Substitutions in a minibinder against flagellar protein FliT

Target, FliT from Planctomycetota: MQNNTTEVLTDEDARQMTAYLEDLMSRQIQKLQQYDLDAAMRIAEESQSLSEKITQASILSRPGFEEQRDRIQGLYKELCLTIASQRHEVSDKLGQIRTGLRTLGTYAGK

Starting binder, 79 residues: MERRRARRALRKLERLLEQAILQFIQLSGNGEEARELIRELAEPFGFDPEVRRVFIRAARSYYRKNGFSGKRRRRRRRR

The two are predicted to dock like this:
Amino acid sequence: MQNNTTEVLTDEDARQMTAYLEDLMSRQIQKLQQYDLDAAMRIAEESQSLSEKITQASILSRPGFEEQRDRIQGLYKELCLTIASQRHEVSDKLGQIRTGLRTLGTYAGK
Amino acid sequence: MERRRARRALRKLERLLEQAILQFIQLSGNGEEARELIRELAEPFGFDPEVRRVFIRAARSYYRKNGFSGKRRRRRRRR
């Protein structure tokens, strides 16, 4: 009896979903490294939707998906570190802009 | 104008970071594993309180919404 169009994901479908998530995350990291924040945000929206489906279906807990789970966890770790590093860079630049405007008035103390 | 553009970028980056942390935790599958991964991920930024705050906020939101804190199996007293 075929009922796979409504609820059941085959292992082949699950592998395609995880491969697609890996590709999206790799592209998001690449766009962040290029400082294309708008592209990274567009990819993040699609990645979030796919990640929710993968989590709800417990795909990364299936037998035979251990390597995919490790790779995806590693990609999320890299993604988080990339974003946090870029946030730090922008925060430093914003601080330099503010200091430049204010430090001129308090420069006497060197 | 440069300050406004920088602030907008900061808000976008913070949103992206919080989302990525949440997705990371959701893929872990259980609260204990998620705690270990959050600790490992946050360790390089332990000196940056702004980034640490984003990690804490995302973790709190996730655990509160999904009820993982206190989800350890408890023996119920029999009556």

The site on FliT is helical. Its hydrophobic middle includes Leu37, Met41, Leu79, Cys80, Ile83 and Ala84, with Arg69, Tyr76 and Lys77 toward one end and Arg87, His88, Val90 and Leu94 toward the other. The binder lays helix 1 along this surface, supported by helices 2 and 3 and the loop between them.

Every structure and binding outcome here comes from prediction, not measurement. Each mutant is made from and compared with the baseline, the best design so far. All substitutions are in the binder.

Mutant 1. p.Leu10Gly and p.Glu14Asp alter helix 1, where Leu10 rests on target Arg87, Val90 and Ser91, and Glu14 only grazes Arg87. Set against the starting design, the mutant has superior predicted binding and becomes the baseline. Gly10 makes little contact, but Asp14 forms a salt bridge with target Arg87, and binder Asp48 and Val51 settle against target His88. Removing the leucine may make room for an acid to pair with the arginine, although neither substitution is tested alone.

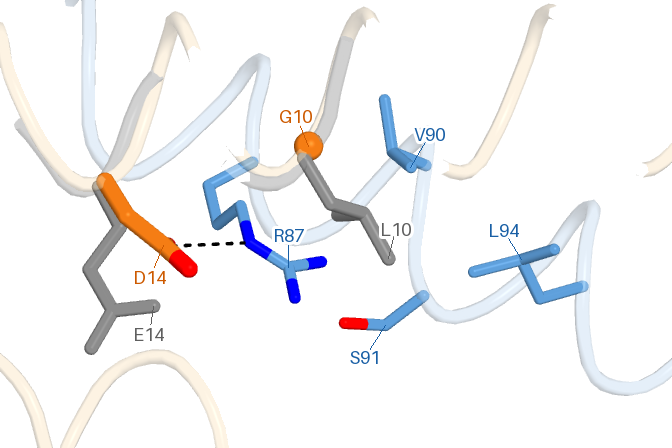
p.Leu10Gly and p.Glu14Asp, with old side chains in gray, new ones in orange, and target Arg87, Val90, Ser91 and Leu94 in blue. In every panel, a dashed line is a polar contact in that particular model; the text counts only contacts that most of the models share.

Mutant 2. p.Arg7Phe and p.Leu16Asn in helix 1 accompany p.Leu41Ala in helix 2. Arg7 touches target Leu94; Leu16 meets target Ala40, Met41 and Ile83; Leu41 covers target Lys77, Cys80 and Leu81. The combination is likely a large setback and is dropped. Phe7 scarcely reaches Leu94, Ala41 keeps only Leu81, and Asn16 hydrogen-bonds to target Gln28. That bond probably cannot repay the lost packing and the cost of placing an amide among hydrophobic groups.

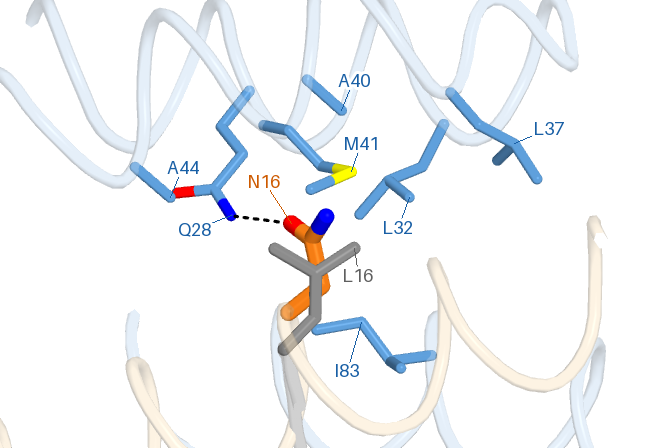
p.Leu16Asn among target Gln28, Ala40, Met41 and Ile83.

Mutant 3. p.Leu13Ala and p.Ile21Met lie in helix 1. Leu13 nestles among target Leu37, Ile83, Gln86 and Arg87, while Ile21 brushes target Cys80. The result is predicted to be a looser binder than the baseline, which stays. Met21 sits more fully on Cys80, but Ala13 retains only Arg87. A methyl group probably leaves empty much of the space that leucine fills.

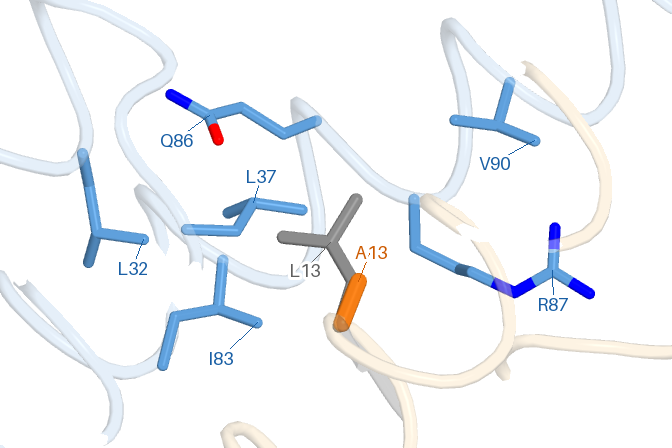
p.Leu13Ala with target Leu37, Ile83, Gln86 and Arg87.

Mutant 4. p.Phe24Ser, p.Phe45Val and p.Glu50Gln change one residue in each helix. Phe24 contacts target Gln73 and Tyr76; Phe45 contacts target Leu81, Ala84 and Ser85; Glu50 forms a salt bridge with target Arg87. Expected binding with all three: on par with the baseline, which stays. Ser24 still touches Tyr76, Val45 touches Ala84, and Gln50 lies against Arg87. Binder Glu40 gains a salt bridge to target Lys77. Either the rings and the original charge pair matter little, or new contacts offset their loss.

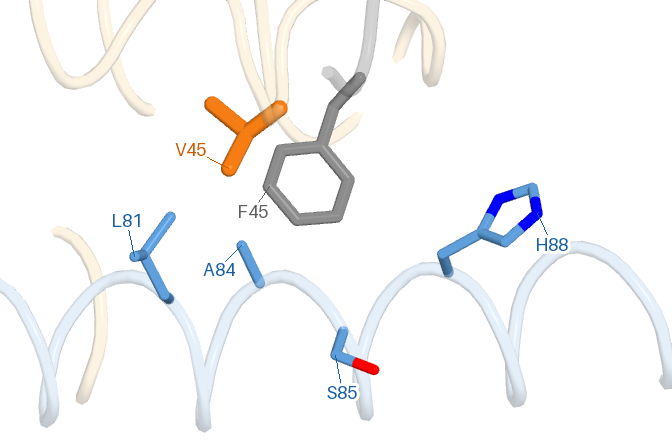
p.Phe45Val beside target Leu81, Ala84, Ser85 and His88.

Mutant 5. p.Ala6Leu in helix 1 comes with p.Val51Trp in helix 3. Ala6 touches target Leu94, and Val51 sits against target Ala84, Arg87 and His88. Compared with the baseline, modelled binding is inferior, and the pair is dropped. Leu6 adds target Val90 and Lys93, whereas Trp51 only skims Ala84 and binder Asp48 loses its packing against His88. The indole may be too large for the valine's place.

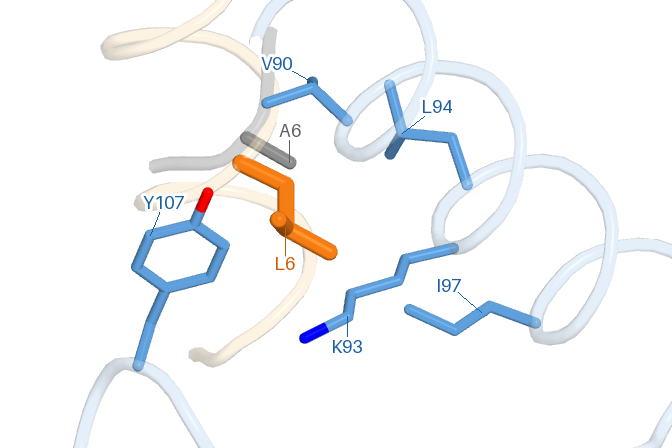
p.Ala6Leu facing target Val90, Lys93, Leu94 and Ile97.

Mutant 6. p.Lys12Leu and p.Phe24Ile are in helix 1. Lys12 lies across target Leu37 and Met41 and pairs with Asp38, while Phe24 meets target Gln73 and Tyr76. The change is likely a wash and is not kept. Leu12 holds only Leu37, but binder Arg8 takes over the salt bridge to Asp38, which may cushion the loss. Ile24 contacts target Tyr76 and Cys80.

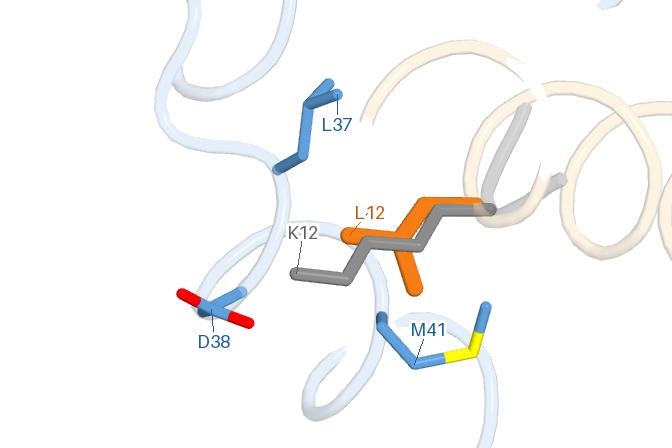
p.Lys12Leu near target Leu37, Asp38 and Met41.

Mutant 7. p.Asp14Glu lengthens the helix 1 acid paired with target Arg87, and p.Asp48Asn neutralizes a loop residue hydrogen-bonded to target His88 and Ser91. The resulting binder is predicted to be about as tight as the baseline, which stays. Glu14 keeps the salt bridge and Asn48 keeps the hydrogen bonds, probably explaining the tolerance, although binder Glu50 loses its own bridge. With glycine at binder position 10, either acid at 14 can reach Arg87.

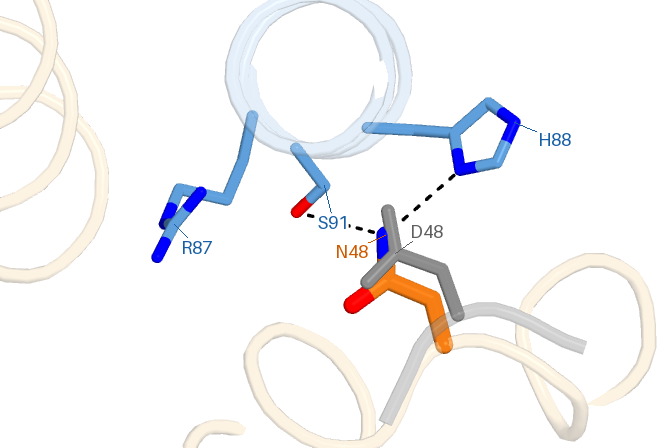
p.Asp48Asn with target Arg87, His88 and Ser91.

Mutant 8. p.Ala20Tyr enlarges a helix 1 residue facing target Leu79, and p.Phe45Ser removes the helix 2 ring from target Leu81, Ala84 and Ser85. The prediction for the pair: a poorer binder than the baseline, so it is dropped. Tyr20 reaches widely, hydrogen-bonding to target Gln28 and Ser47, but Ser45 has no lasting contact. Binder Leu16 also loses target Ile83, and binder Leu17 loses target Ala84. The tyrosine may displace its neighbours, the serine may leave a hydrophobic patch bare, or both.

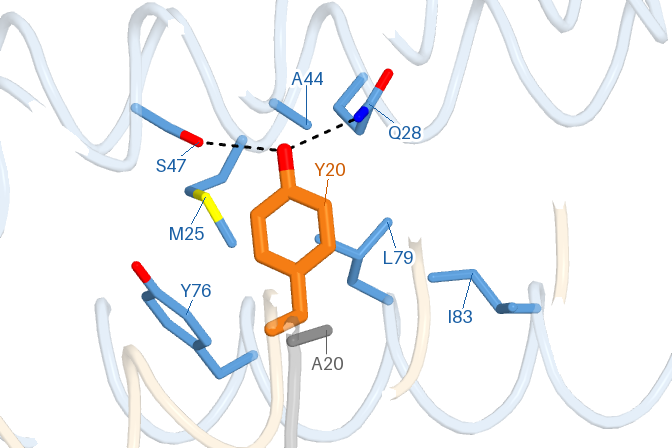
p.Ala20Tyr among target Met25, Gln28, Ser47, Tyr76 and Leu79.

Mutant 9. p.Ile21Val trims a helix 1 residue that grazes target Cys80, and p.Asp48Ile replaces the loop's hydrogen-bond partner for target His88 and Ser91. Against the baseline, computed binding is inferior, and neither is kept. Val21 remains marginal, while Ile48 touches His88 without the hydrogen bonds. Binder Gln19 also leaves target Gln48. Since asparagine is tolerated at binder position 48, hydrogen bonding there seems more important than charge.

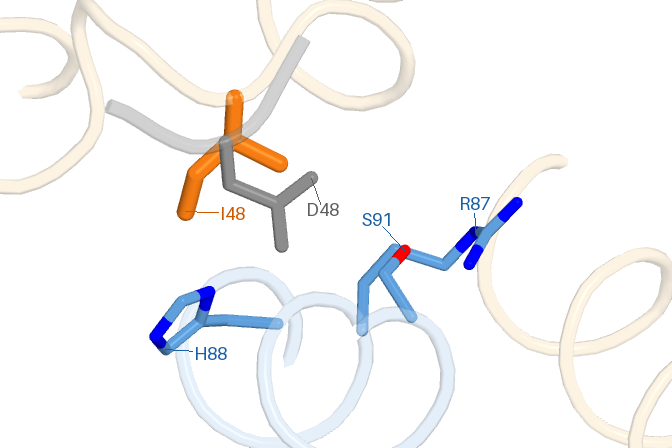
p.Asp48Ile with target Arg87, His88 and Ser91.

Mutant 10. p.Leu17Ile reshapes a helix 1 residue lying on target Cys80, Ile83 and Ala84, and p.Phe47Glu replaces a loop ring resting on target His88. Together they are likely a setback and are dropped. Ile17 loses Cys80, and Glu47 finds no stable partner. Branching near the backbone may fit poorly at 17, and a carboxylate is unlikely to replace the ring's flat packing surface.

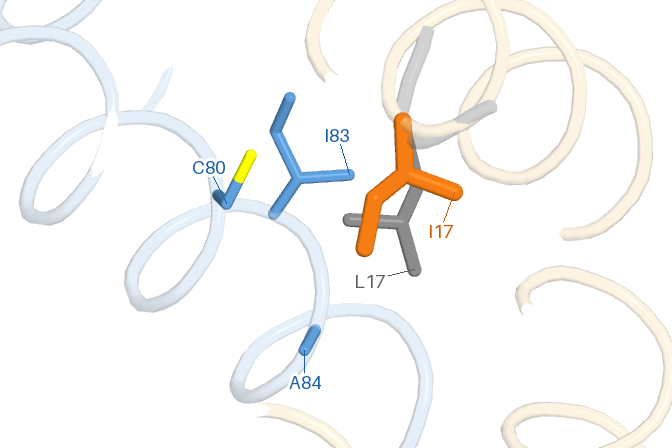
p.Leu17Ile against target Cys80, Ile83 and Ala84.

Mutant 11. p.Glu2Ser and p.Ala6Leu sit early in helix 1. Glu2 pairs with target Lys93 and touches Ile97, while Ala6 meets target Leu94. This binder is expected to hold about as tightly as the baseline, which stays. Ser2 loses steady contact, and Leu6 again spans target Val90, Lys93 and Leu94. Gain and loss may cancel. The tolerance of Leu6 here points to Trp51 as the likelier problem in mutant 5.

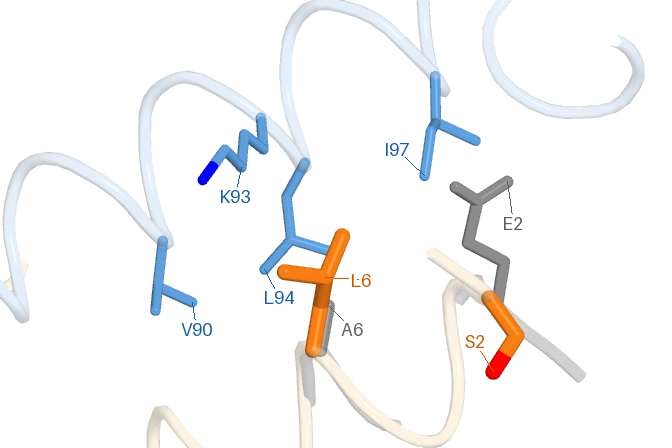
p.Ala6Leu and p.Glu2Ser alongside target Val90, Lys93, Leu94 and Ile97.

Mutant 12. p.Lys12Ile, p.Leu13Ile and p.Arg15Tyr cluster in helix 1. Lys12 engages target Leu37, Asp38 and Met41; Leu13 meets target Leu37, Ile83, Gln86 and Arg87; Arg15 leans on target Met41. The modelled result: a poorer binder than the baseline, and not kept. Ile12 gives up the Asp38 salt bridge, Ile13 misses Ile83, and Tyr15 only brushes target Glu45. As with alanine at binder position 13, losing Ile83 may contribute, but the effects cannot be separated.

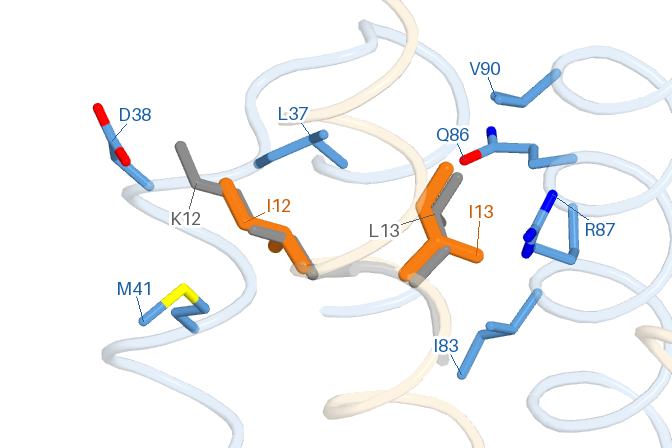
p.Leu13Ile and p.Lys12Ile with target Leu37, Asp38, Met41, Ile83 and Arg87.

Mutant 13. p.Ala6Tyr, p.Lys12Glu and p.Leu17Asn run along helix 1. Ala6 touches target Leu94; Lys12 engages target Leu37, Asp38 and Met41; Leu17 covers target Cys80, Ile83 and Ala84. Set beside the baseline, the mutant has inferior predicted binding and is dropped. Tyr6 spreads from target Val90 to Ile97, but Glu12 cannot pair with Asp38, and Asn17 keeps only Ile83. An acid near an acid and an amide on a hydrophobic patch are both plausible costs.

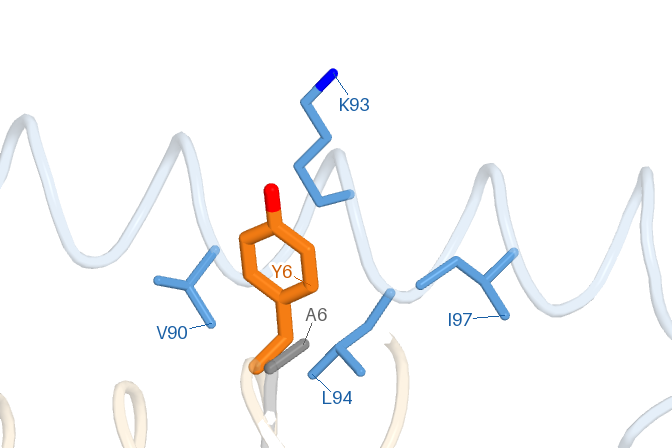
p.Ala6Tyr facing target Val90, Lys93, Leu94 and Ile97.

Mutant 14. p.Phe24Leu replaces the helix 1 ring beside target Gln73 and Tyr76, and p.Ile56Glu changes a helix 3 residue with no lasting target contact. The pair is likely an improvement and becomes the baseline. Leu24 keeps those neighbours and adds target Lys77, while binder Gln23 moves its hydrogen bond from target Tyr76 to Ser51. Leucine may fit this surface better than the ring. Glu56 stays off the interface, so contacts do not explain any part it plays.

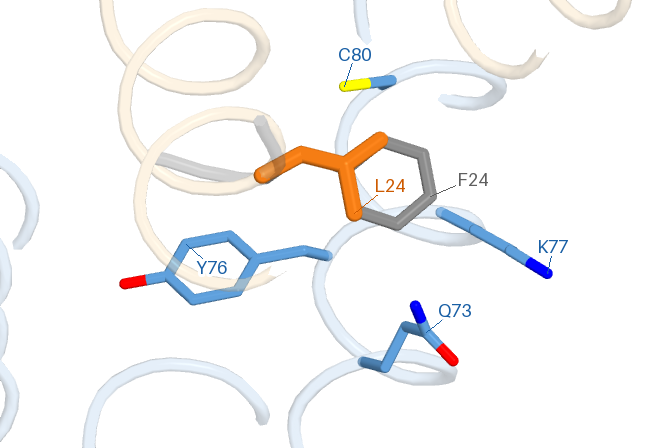
p.Phe24Leu beside target Gln73, Tyr76, Lys77 and Cys80.

Mutant 15. p.Ala6Leu and p.Gln23Glu in helix 1 join p.Phe45Met in helix 2. Ala6 touches target Leu94; Gln23 bonds to target Ser51 and leans on Tyr76; Phe45 now meets target Ala84 and Ser85. The result is predicted to be a tighter binder than the baseline and replaces it. Leu6 adds target Val90 and Lys93, Glu23 hydrogen-bonds to Tyr76, and Met45 covers target Cys80, Leu81 and Ala84. Binder Glu33 and Glu40 gain salt bridges to target Arg69 and Lys77, respectively. Flexible methionine may follow the surface well, and a carboxylate suits a tyrosine hydroxyl, but the credit belongs to the set.

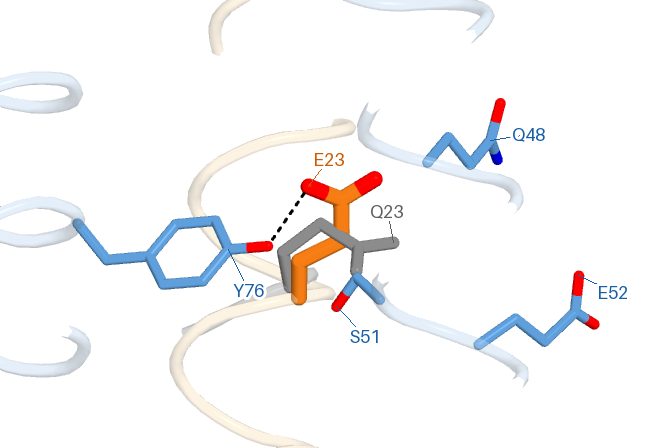
p.Gln23Glu with target Gln48, Ser51, Glu52 and Tyr76.

Mutant 16. p.Ala9Thr in helix 1 and p.Leu37Ile in helix 2 are paired. Binder Ala9 skims target Leu37 and Val90, and binder Leu37 skims target Gln73 and Lys77. Expected binding with both: on par with the baseline, which stays. The new side chains also make only glancing contact, so modest changes at these edge positions probably matter little.

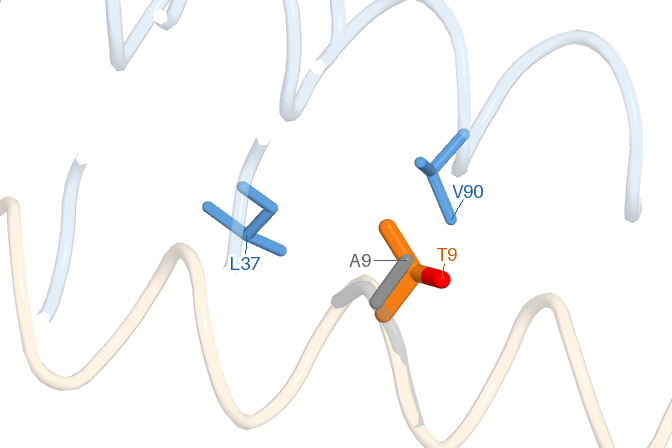
p.Ala9Thr near target Leu37 and Val90.

Mutant 17. p.Ile21Thr, p.Asn30Thr and p.Pro44Ala affect helix 1, the following loop and helix 2. Ile21 grazes target Cys80, Asn30 has no regular target partner, and Pro44 grazes target Leu81. Against the baseline, predicted binding is far inferior, and the set is dropped. Contacts at these positions hardly change and do not explain so large a fall. Elsewhere, binder Leu27 leaves target Leu60 and binder Glu40 loses target Lys77, while other contacts appear. A shift in the binder's own helix packing is one possibility.

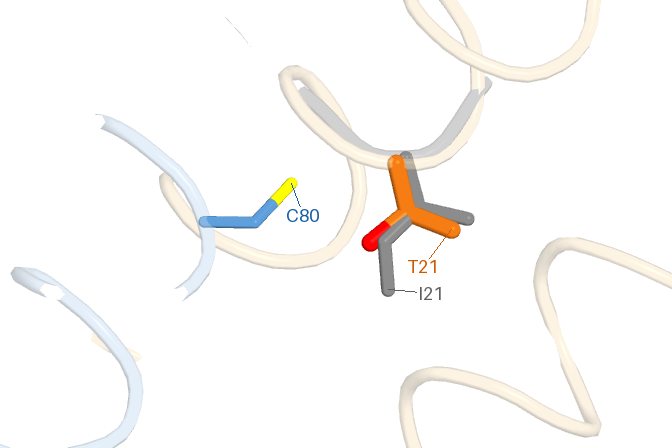
p.Ile21Thr beside target Cys80.

The best design overall is mutant 15, predicted to bind far better than the start, with a confidently modelled interface. It carries p.Ala6Leu, p.Leu10Gly, p.Glu14Asp, p.Gln23Glu, p.Phe24Leu, p.Phe45Met and p.Ile56Glu.

Final binder: MERRRLRRAGRKLDRLLEQAILELIQLSGNGEEARELIRELAEPMGFDPEVRRVFERAARSYYRKNGFSGKRRRRRRRR

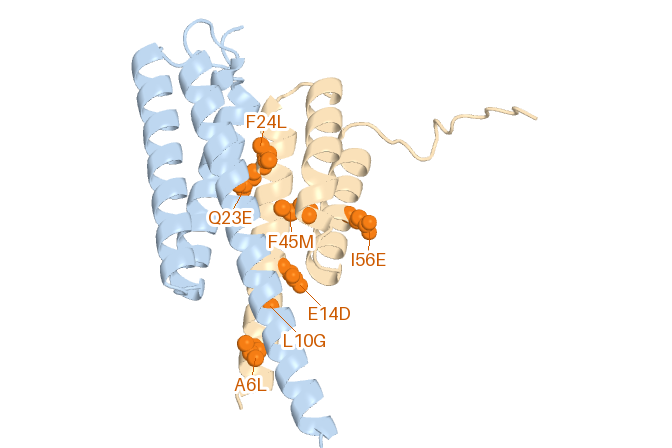
The final complex, with the target in pale blue, the binder in pale orange, and side chains that differ from the start as orange spheres.

The predictions favor a leucine-rich face on binder helix 1. Leu13, Leu16 and Leu17 surround target Ile83, and small Ala20 faces target Leu79. Binder Leu24 and Leu27 lie against target Tyr76 at one end, and binder Leu6 reaches target Val90 and Leu94 at the other. Alongside, binder Met45, Phe47 and compact Val51 supply hydrophobic cover around target Ala84.

Around that core, the predictions favor matched polar partners: an acid at binder position 14, together with Gly10, for target Arg87; Asp or Asn at 48 for target His88; and a hydrogen-bond acceptor at 23 for target Tyr76. Binder Lys12, Glu33, Glu40 and Glu50 pair with target Asp38, Arg69, Lys77 and Arg87, respectively, though the bridges from 12 and 50 appear replaceable.

What to avoid is inferred from combined substitutions. The predictions disfavor small, polar or beta-branched replacements among the binder's central leucines, bulky rings at 20 or 51, and loss of the ring at 47 or the hydrogen bonds at 48. Changing 21, 30 and 44 together is also costly, despite how little they touch the target.